Antibody Fv mutants against a DUF5069 domain-containing protein

Target, the DUF5069 domain-containing protein from Cystobacterineae: MAKTREQKLFGAAVLKTSFQLRGALDSPAFKGIYPGVLRDLGIEDSDVDAFIEANRDAVEKAARGQP

Starting Fv, numbered sequentially along each chain: VH: QVQLQQSGAELMKPGASVKISCKSTGYSITKLGMEWIKQRPGHGLEWIGEIYAGKGKINYNEKFKGKATFTADTSSNTAYMQLSSLTFEDSAVYYCAREDPEEGSRVLDYWGQGTSVTVSS VL: DIVMTQSPSSLSASLGGRVTITCKASQDLFYHLGWYQHRPGKGPRLLIHYTKFLEPGIPSRFSGGGSGRDYSFNISNLEPEDIATYYCLQYNGGYTFGGGTKLEIK

A model of the two together, with the target as the first chain:
Amino acid sequence: MAKTREQKLFGAAVLKTSFQLRGALDSPAFKGIYPGVLRDLGIEDSDVDAFIEANRDAVEKAARGQP
Amino acid sequence: QVQLQQSGAELMKPGASVKISCKSTGYSITKLGMEWIKQRPGHGLEWIGEIYAGKGKINYNEKFKGKATFTADTSSNTAYMQLSSLTFEDSAVYYCAREDPEEGSRVLDYWGQGTSVTVSS
Amino acid sequence: DIVMTQSPSSLSASLGGRVTITCKASQDLFYHLGWYQHRPGKGPRLLIHYTKFLEPGIPSRFSGGGSGRDYSFNISNLEPEDIATYYCLQYNGGYTFGGGTKLEIK
Repeated sequence: MAKTREQKLFGAAVLKTSFQLRGALDSPAFKGIYPGVLRDLGIEDSDVDAFIEANRDAVEKAARGQP
Repeated sequence: QVQLQQSGAELMKPGASVKISCKSTGYSITKLGMEWIKQRPGHGLEWIGEIYAGKGKINYNEKFKGKATFTADTSSNTAYMQLSSLTFEDSAVYYCAREDPEEGSRVLDYWGQGTSVTVSS
Repeated sequence: DIVMTQSPSSLSASLGGRVTITCKASQDLFYHLGWYQHRPGKGPRLLIHYTKFLEPGIPSRFSGGGSGRDYSFNISNLEPEDIATYYCLQYNGGYTFGGGTKLEIK
């Protein structure tokens, strides 16, 4: 089965949050990969931000490498 | 011109302890995490743990707690790993490696040349 | 612990050819995966970080991709200097290496 929209948003949210927690949203690495991830998933950055706000605990736990 | 220079090969007896050094040139070990990795023949690479000398933080892979101890001497820009109670399974090449200085990166961008430890009776 | 399964364990290919190496993780890595080249007698060399981002000085004939639990690494236009063992490394929780792929050029 193809990934659901929620699964797509979760993956992008975790990626963005991992850089945010390290103070690295302006880094060349983030700028070099995040836009492509959004394009490949067919989602918008604003949707990712809304998902992060709504699911902060789960997203931050995954971004820290916690089960 | 970052360089991580490790101490030379060690021939050790079971039960002994050994201390491996990793001297950094080209950057300060207080700025980035330093990682330690074990390579046994036929077993690939295993992460032992890390030291953030500038933050005073050390994380060990649970598998190596009690076996490995990390220290650092910031005045000589040198990280150390001590292996205690050596057994034949500790025979390996040990590497130090640093975290990428790119903001937020945890990838290991420079590695030392390796230190061979051989434990034999 | 995140388990990394790398395949194949060895490869033989022709000069100028192309090879593909894969790593599968036991859980999502969220793009936190790098690729290393390890030549005998030297420390490993970082080629690619965050799945597809080439390190400075690494030729574009090296490439990476993937997402979730499934990641791939490609070398095109193989050269003699590419004889090495290649490893993936996950850094989404601790550090775990793949088992390695020994590349020989025929």

All structures, and every gain, loss or unchanged result in binding, were computational estimates rather than measurements.

The first mutant changed light Phe30 to Ile, and the predicted effect on affinity was detrimental. In CDR-L1, the phenylalanine had rested against target Phe10, Gly11, Val14 and Ala62, whereas the mutant could not be placed reliably. A flat ring probably covered this nonpolar helical surface better than a branched chain.

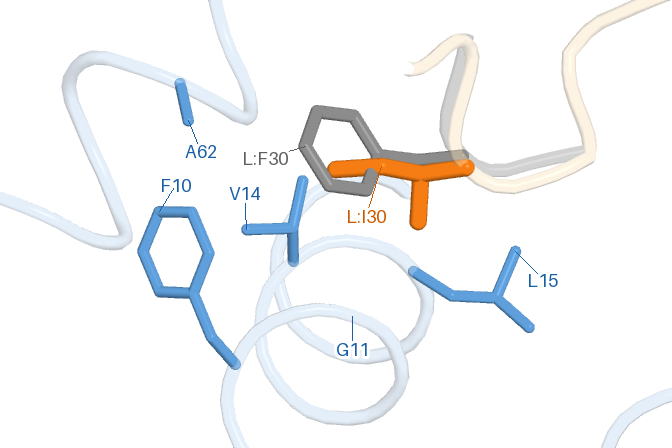
Light Phe30 to Ile, overlaid on the earlier pose near target Phe10, Gly11, Val14 and Ala62, with the old side chain gray, the new one orange and target residues blue. These views use one predicted model apiece and draw its polar contacts as dashes; the discussion ignores those that don't recur across predictions.

With heavy Arg106 to Phe and light Tyr50 to Gln, the binder was predicted to underperform the current lead, still the starting design. Arg106 in CDR-H3 had only grazed target Arg22, while Tyr50 in CDR-L2 lay against target Phe19. Losing that aromatic pairing may have mattered, but the mutant's position was uncertain.

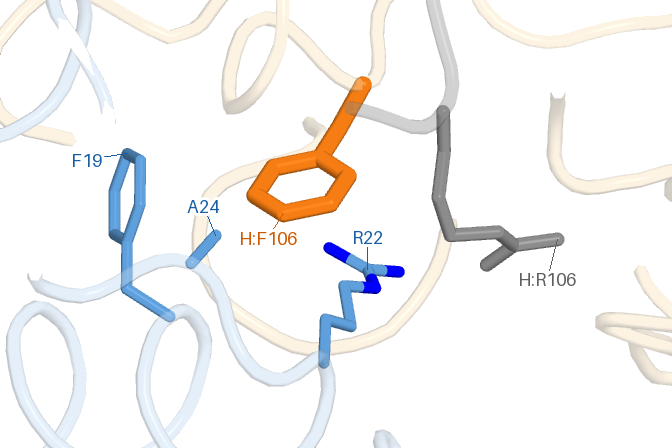
Heavy Arg106 to Phe beside target Phe19, Arg22 and Ala24.

Light Tyr31 to Asn with light Thr51 to Gly produced looser modelled binding. Tyr31 had covered target Leu15 and Val37, and Thr51 had brushed target Ile33. No dependable complex emerged; both replacements offered less surface to these hydrophobic residues.

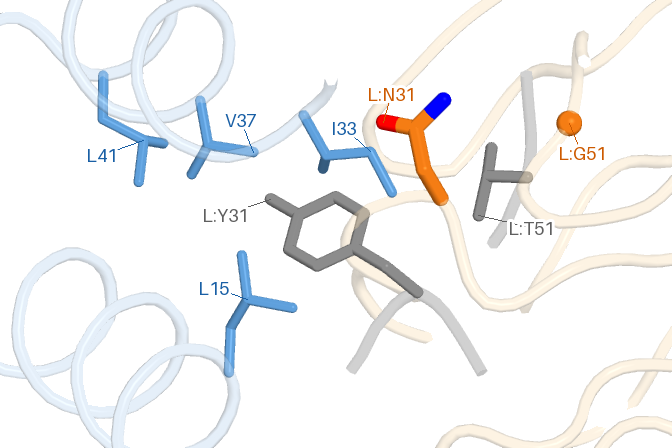
Light Tyr31 to Asn and Thr51 to Gly near target Leu15, Ile33 and Val37.

For the mutant combining light Phe30 to His and light Tyr31 to Phe, the interface was computed to bind worse. Its placement was unresolved. Histidine may have been too polar for the patch around target Val14, or the Tyr31 hydroxyl may have been missed.

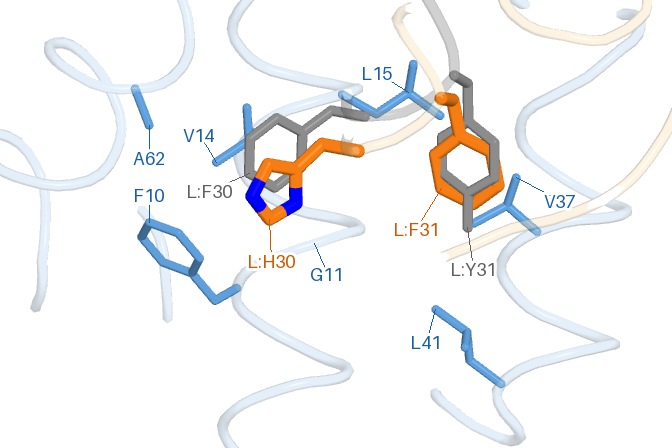
Light Phe30 to His and Tyr31 to Phe near target Phe10, Val14, Leu15 and Val37.

In predicted binding, light His32 to Trp was neither a gain nor a loss. Tryptophan kept this CDR-L1 position's hydrogen bond to target Ser18 and reached target Phe19 and Arg22, while heavy Ser105 gained a backbone hydrogen bond to Arg22. However, light Phe30 exchanged target Phe10 and Gly11 for Leu15 and Ser18, perhaps cancelling the benefit. His32 was retained.

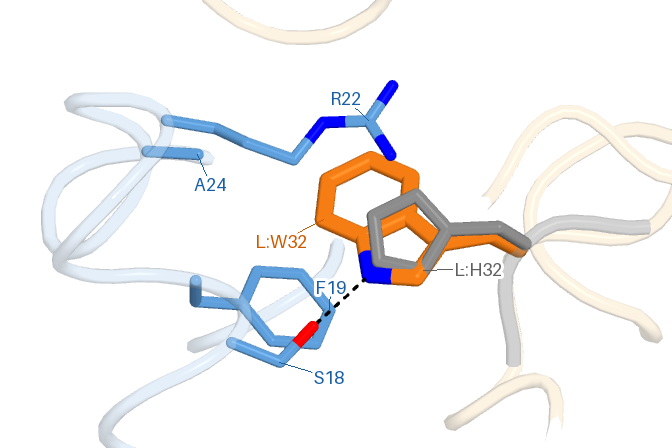
Light His32 to Trp beside target Ser18, Phe19 and Arg22, with the old binder overlaid on the new pose.

With light Tyr50 to Met, the binder was expected to grip the target worse. The ring against target Phe19 was gone, and the model found no convincing arrangement. This single mutation suggested that a flexible hydrophobic chain could not substitute for tyrosine.

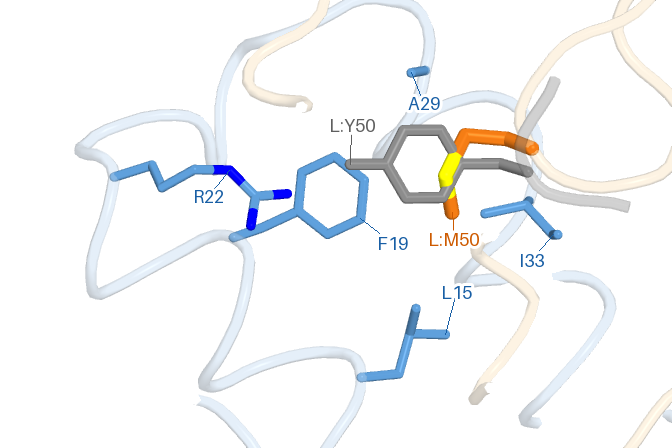
Light Tyr50 to Met near target Phe19, Arg22 and Ala29.

The predicted effect of light Tyr31 to Lys with light Tyr50 to His was strongly detrimental. No reliable pose remained. A charge at the position facing target Leu15 and Val37, and a smaller, more polar ring at the one facing target Phe19, plausibly disrupted two hydrophobic contacts at once.

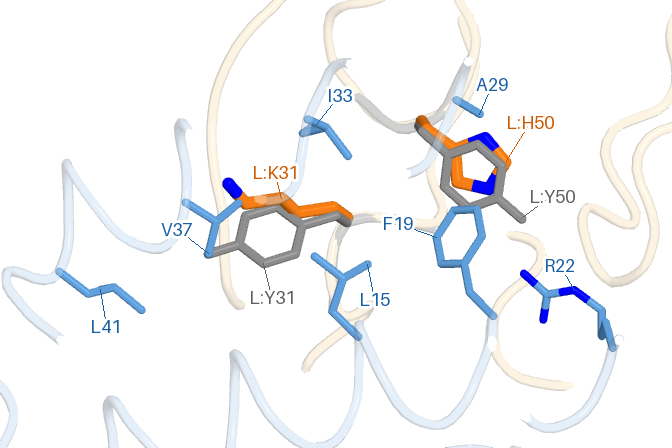
Light Tyr31 to Lys and Tyr50 to His, overlaid on the earlier pose near target Leu15, Phe19 and Val37.

Light Phe30 to Val underperformed the current lead in the calculations. As with isoleucine, the complex was poorly defined. Valine was presumably too short to span target Phe10, Val14 and Ala62.

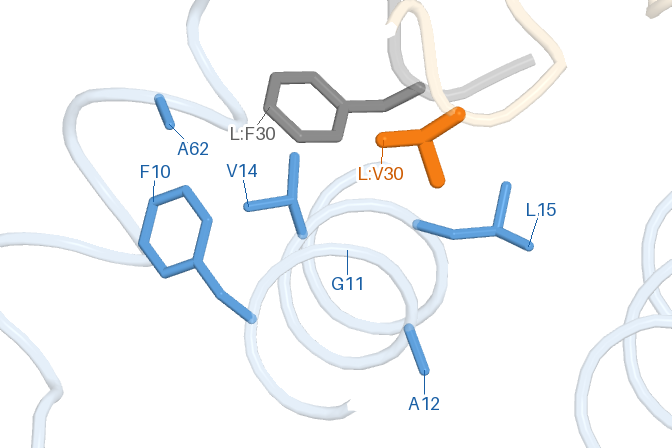
Light Phe30 to Val near target Phe10, Gly11, Val14 and Ala62.

Light Phe30 to Leu with light Tyr50 to Leu produced looser predicted binding and no trustworthy placement. Both positions stayed hydrophobic but lost the rings that had met target Phe10 and Phe19, again suggesting that shape mattered.

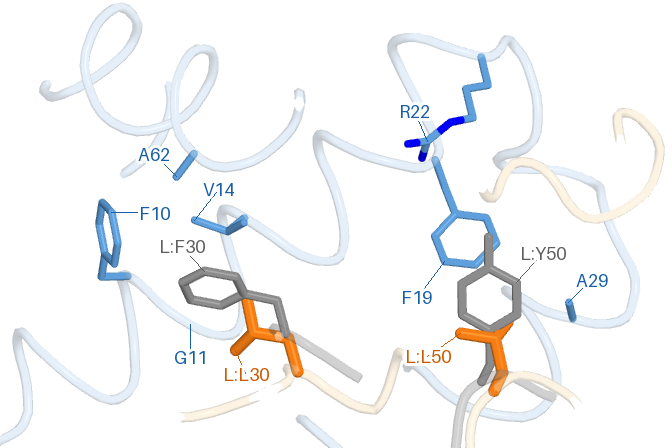
Light Phe30 to Leu and Tyr50 to Leu near target Phe10, Val14 and Phe19.

For heavy Glu102 to Asp with light His49 to Phe, the modelled interface bound worse. Glu102 in CDR-H3 had leaned on target Pro28 and Ala29, and framework His49 had just reached Ala29. Aspartate may have fallen short, but the uncertain pose left the cause open.

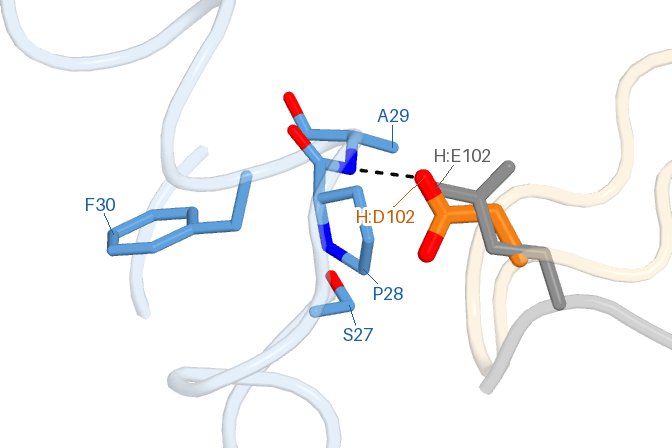
Heavy Glu102 to Asp near target Ser27, Pro28 and Ala29.

In computed binding, heavy Glu103 to Arg with heavy Gly104 to Leu was a step backward. Glu103 had skimmed target Gly23, Ala24 and Ser27, and Gly104 had made a backbone hydrogen bond to target Arg22. The mutant could not be positioned with confidence; a new positive charge near Arg22 was one possible cause.

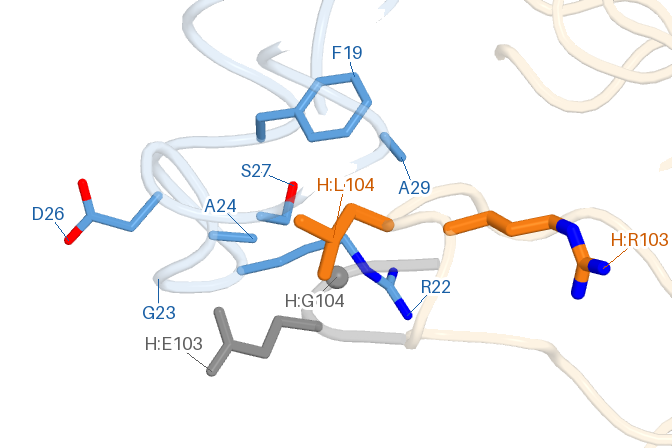
Heavy Glu103 to Arg and Gly104 to Leu near target Arg22, Gly23, Ala24 and Ser27.

With light Asn92 to His, the binder was predicted to grip the target better. The CDR-L3 asparagine had made only glancing contact with target Ala62 and Gly65. Histidine hydrogen-bonded to the Ala62 backbone and settled against Gly65, its polar ring apparently suiting the end of this helix. This mutant became the current lead.

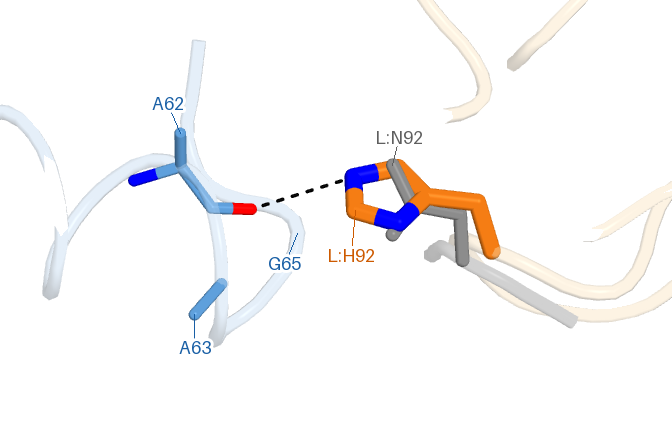
Light Asn92 to His beside target Ala62, Ala63 and Gly65.

The computed effect of heavy Tyr52 to Asp with heavy Gly104 to Gln was strongly beneficial. Gln104 kept the backbone hydrogen bond to target Arg22 and added contact with target Ala24, which glycine had not made. Light His49 also met target Ile33, and light Ser67 hydrogen-bonded to target Lys3. Position 52 in CDR-H2 had no persistent target contact before or after, but an indirect contribution could not be excluded. Both mutations were carried forward.

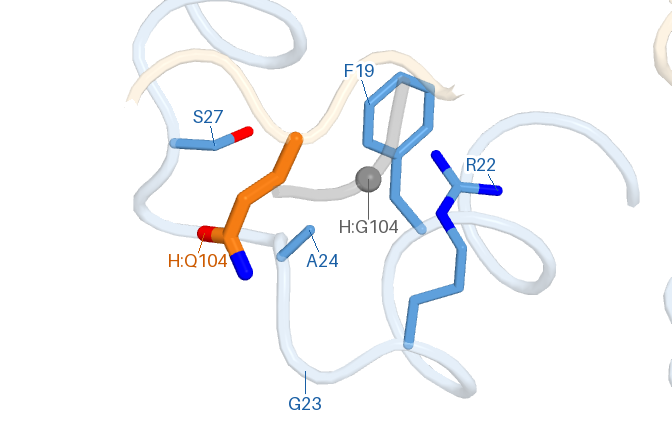
Heavy Gly104 to Gln beside target Arg22, Gly23 and Ala24.

With heavy Arg106 to Gly and light Phe53 to Tyr, the binder was predicted to underperform the current lead by a wide margin. Arg106 had by now been lying against target Arg22, and glycine lost that contact. Position 53 in CDR-L2 moved from target Ile33 to Pro28, Ala29 and Gly32. Light Tyr50 and Lys52 picked up target Ala29 and Ile33 respectively, while light His49 lost Ile33 and light His92 lost target Ala63. A more flexible CDR-H3 may have contributed, though neither mutation was tested alone.

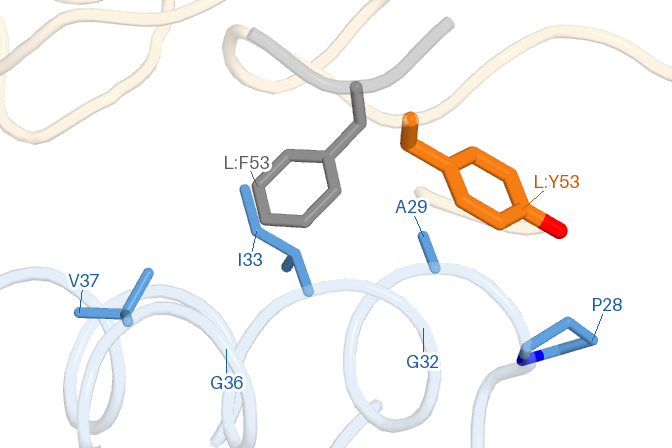
Light Phe53 to Tyr beside target Pro28, Ala29, Gly32 and Ile33.

Light Phe30 to Tyr with light Phe53 to Leu produced tighter predicted binding. Tyr30 kept a six-membered ring on target Phe10, Gly11 and Val14 but gave up Ala62. Leu53 left target Ile33 for Ala29 and Gly32, small residues that let a side chain approach the helix closely. Light His32 regained its hydrogen bond to target Ser18, light Tyr50 traded target Leu15 for Ala29, and light Lys52 replaced His49 against Ile33. The light Ser67 bond to target Lys3 disappeared. The gain could not be assigned to either mutation, and both entered the current lead.

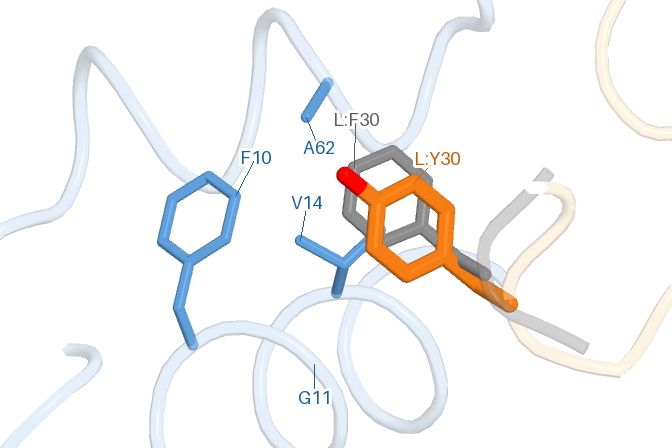
Light Phe30 to Tyr beside target Phe10, Gly11, Val14 and Ala62.

For light Tyr30 to His with light Leu53 to Ile, the interface was expected to bind far worse. Ile53 still touched target Ala29 and Gly32, but His30 kept only target Val14, losing Phe10 and Gly11. That pointed to the smaller, more polar ring as the likelier cause.

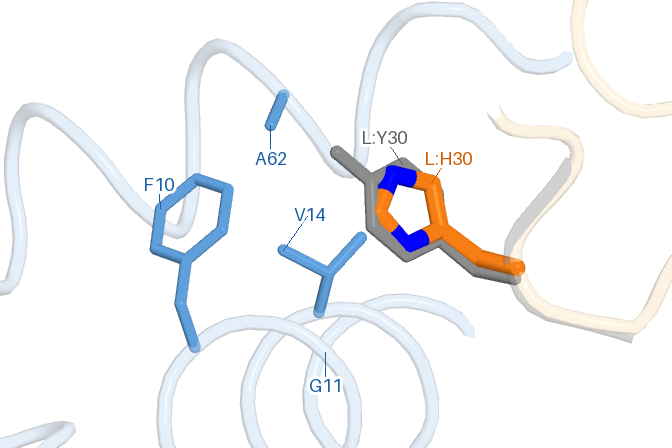
Light Tyr30 to His near target Phe10, Gly11 and Val14.

In modelled binding, heavy Ile58 to Thr was about level with the current lead. Neither side chain at this CDR-H2 position engaged the target consistently, and a new contact between heavy Glu103 and target Ala29 brought no evident benefit. Ile58 stayed.

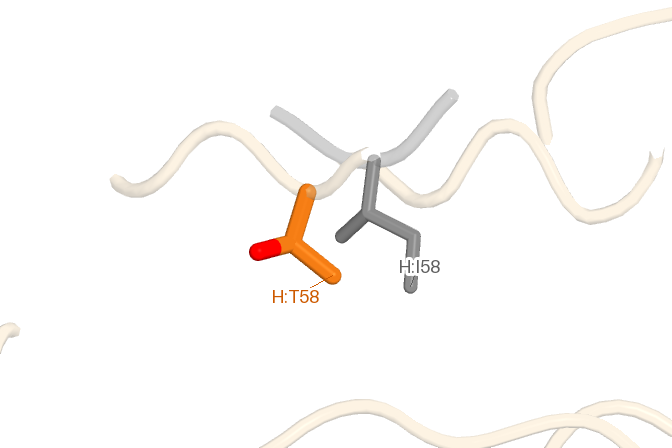
Heavy Ile58 to Thr, with no target residue close enough to be drawn.

With heavy Ser105 to Tyr, the binder was computed to grip the target about the same. Tyrosine lay against target Arg22, which serine had scarcely reached. The contacts did not explain why this brought no gain, and the mutation was not kept.

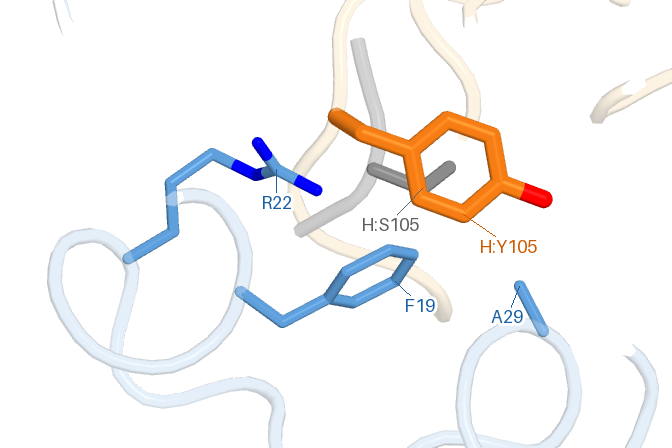
Heavy Ser105 to Tyr beside target Phe19, Arg22 and Ala29.

The best design carried heavy Tyr52 to Asp and Gly104 to Gln, with light Phe30 to Tyr, Phe53 to Leu and Asn92 to His. It had a confidently modelled interface and was predicted to bind far better than the start.

Final Fv: VH: QVQLQQSGAELMKPGASVKISCKSTGYSITKLGMEWIKQRPGHGLEWIGEIDAGKGKINYNEKFKGKATFTADTSSNTAYMQLSSLTFEDSAVYYCAREDPEEQSRVLDYWGQGTSVTVSS VL: DIVMTQSPSSLSASLGGRVTITCKASQDLYYHLGWYQHRPGKGPRLLIHYTKLLEPGIPSRFSGGGSGRDYSFNISNLEPEDIATYYCLQYHGGYTFGGGTKLEIK

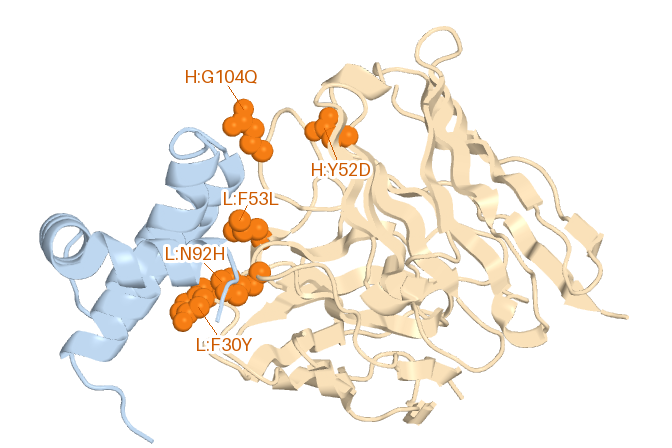
The final complex, with the target pale blue, the binder pale orange and side chains that differ from the start as orange spheres.

Overall, the predictions favored light-chain aromatics on the target's hydrophobic helical surface: Tyr or Phe at 30 over Phe10, Gly11 and Val14, Tyr31 over Leu15 and Val37, and Tyr50 against Phe19 and Ala29, with a hydrogen bond to Arg22. Around these, they favored light His32 (or equally Trp) bonding to target Ser18, and light His92 bonding to the target Ala62 backbone. The best design also set light Lys52 against target Ile33, light Leu53 against target Ala29 and Gly32, and heavy Gln104 and Arg106 against target Arg22. Heavy Asp52 and Gln104 were supported only as a pair, as were light Tyr30 and Leu53.

The predictions argued against aliphatic residues at light 30 or 50. Histidine at light 30 and any replacement of light Tyr31 or heavy Arg106 also looked best avoided, although these were tested only alongside other mutations.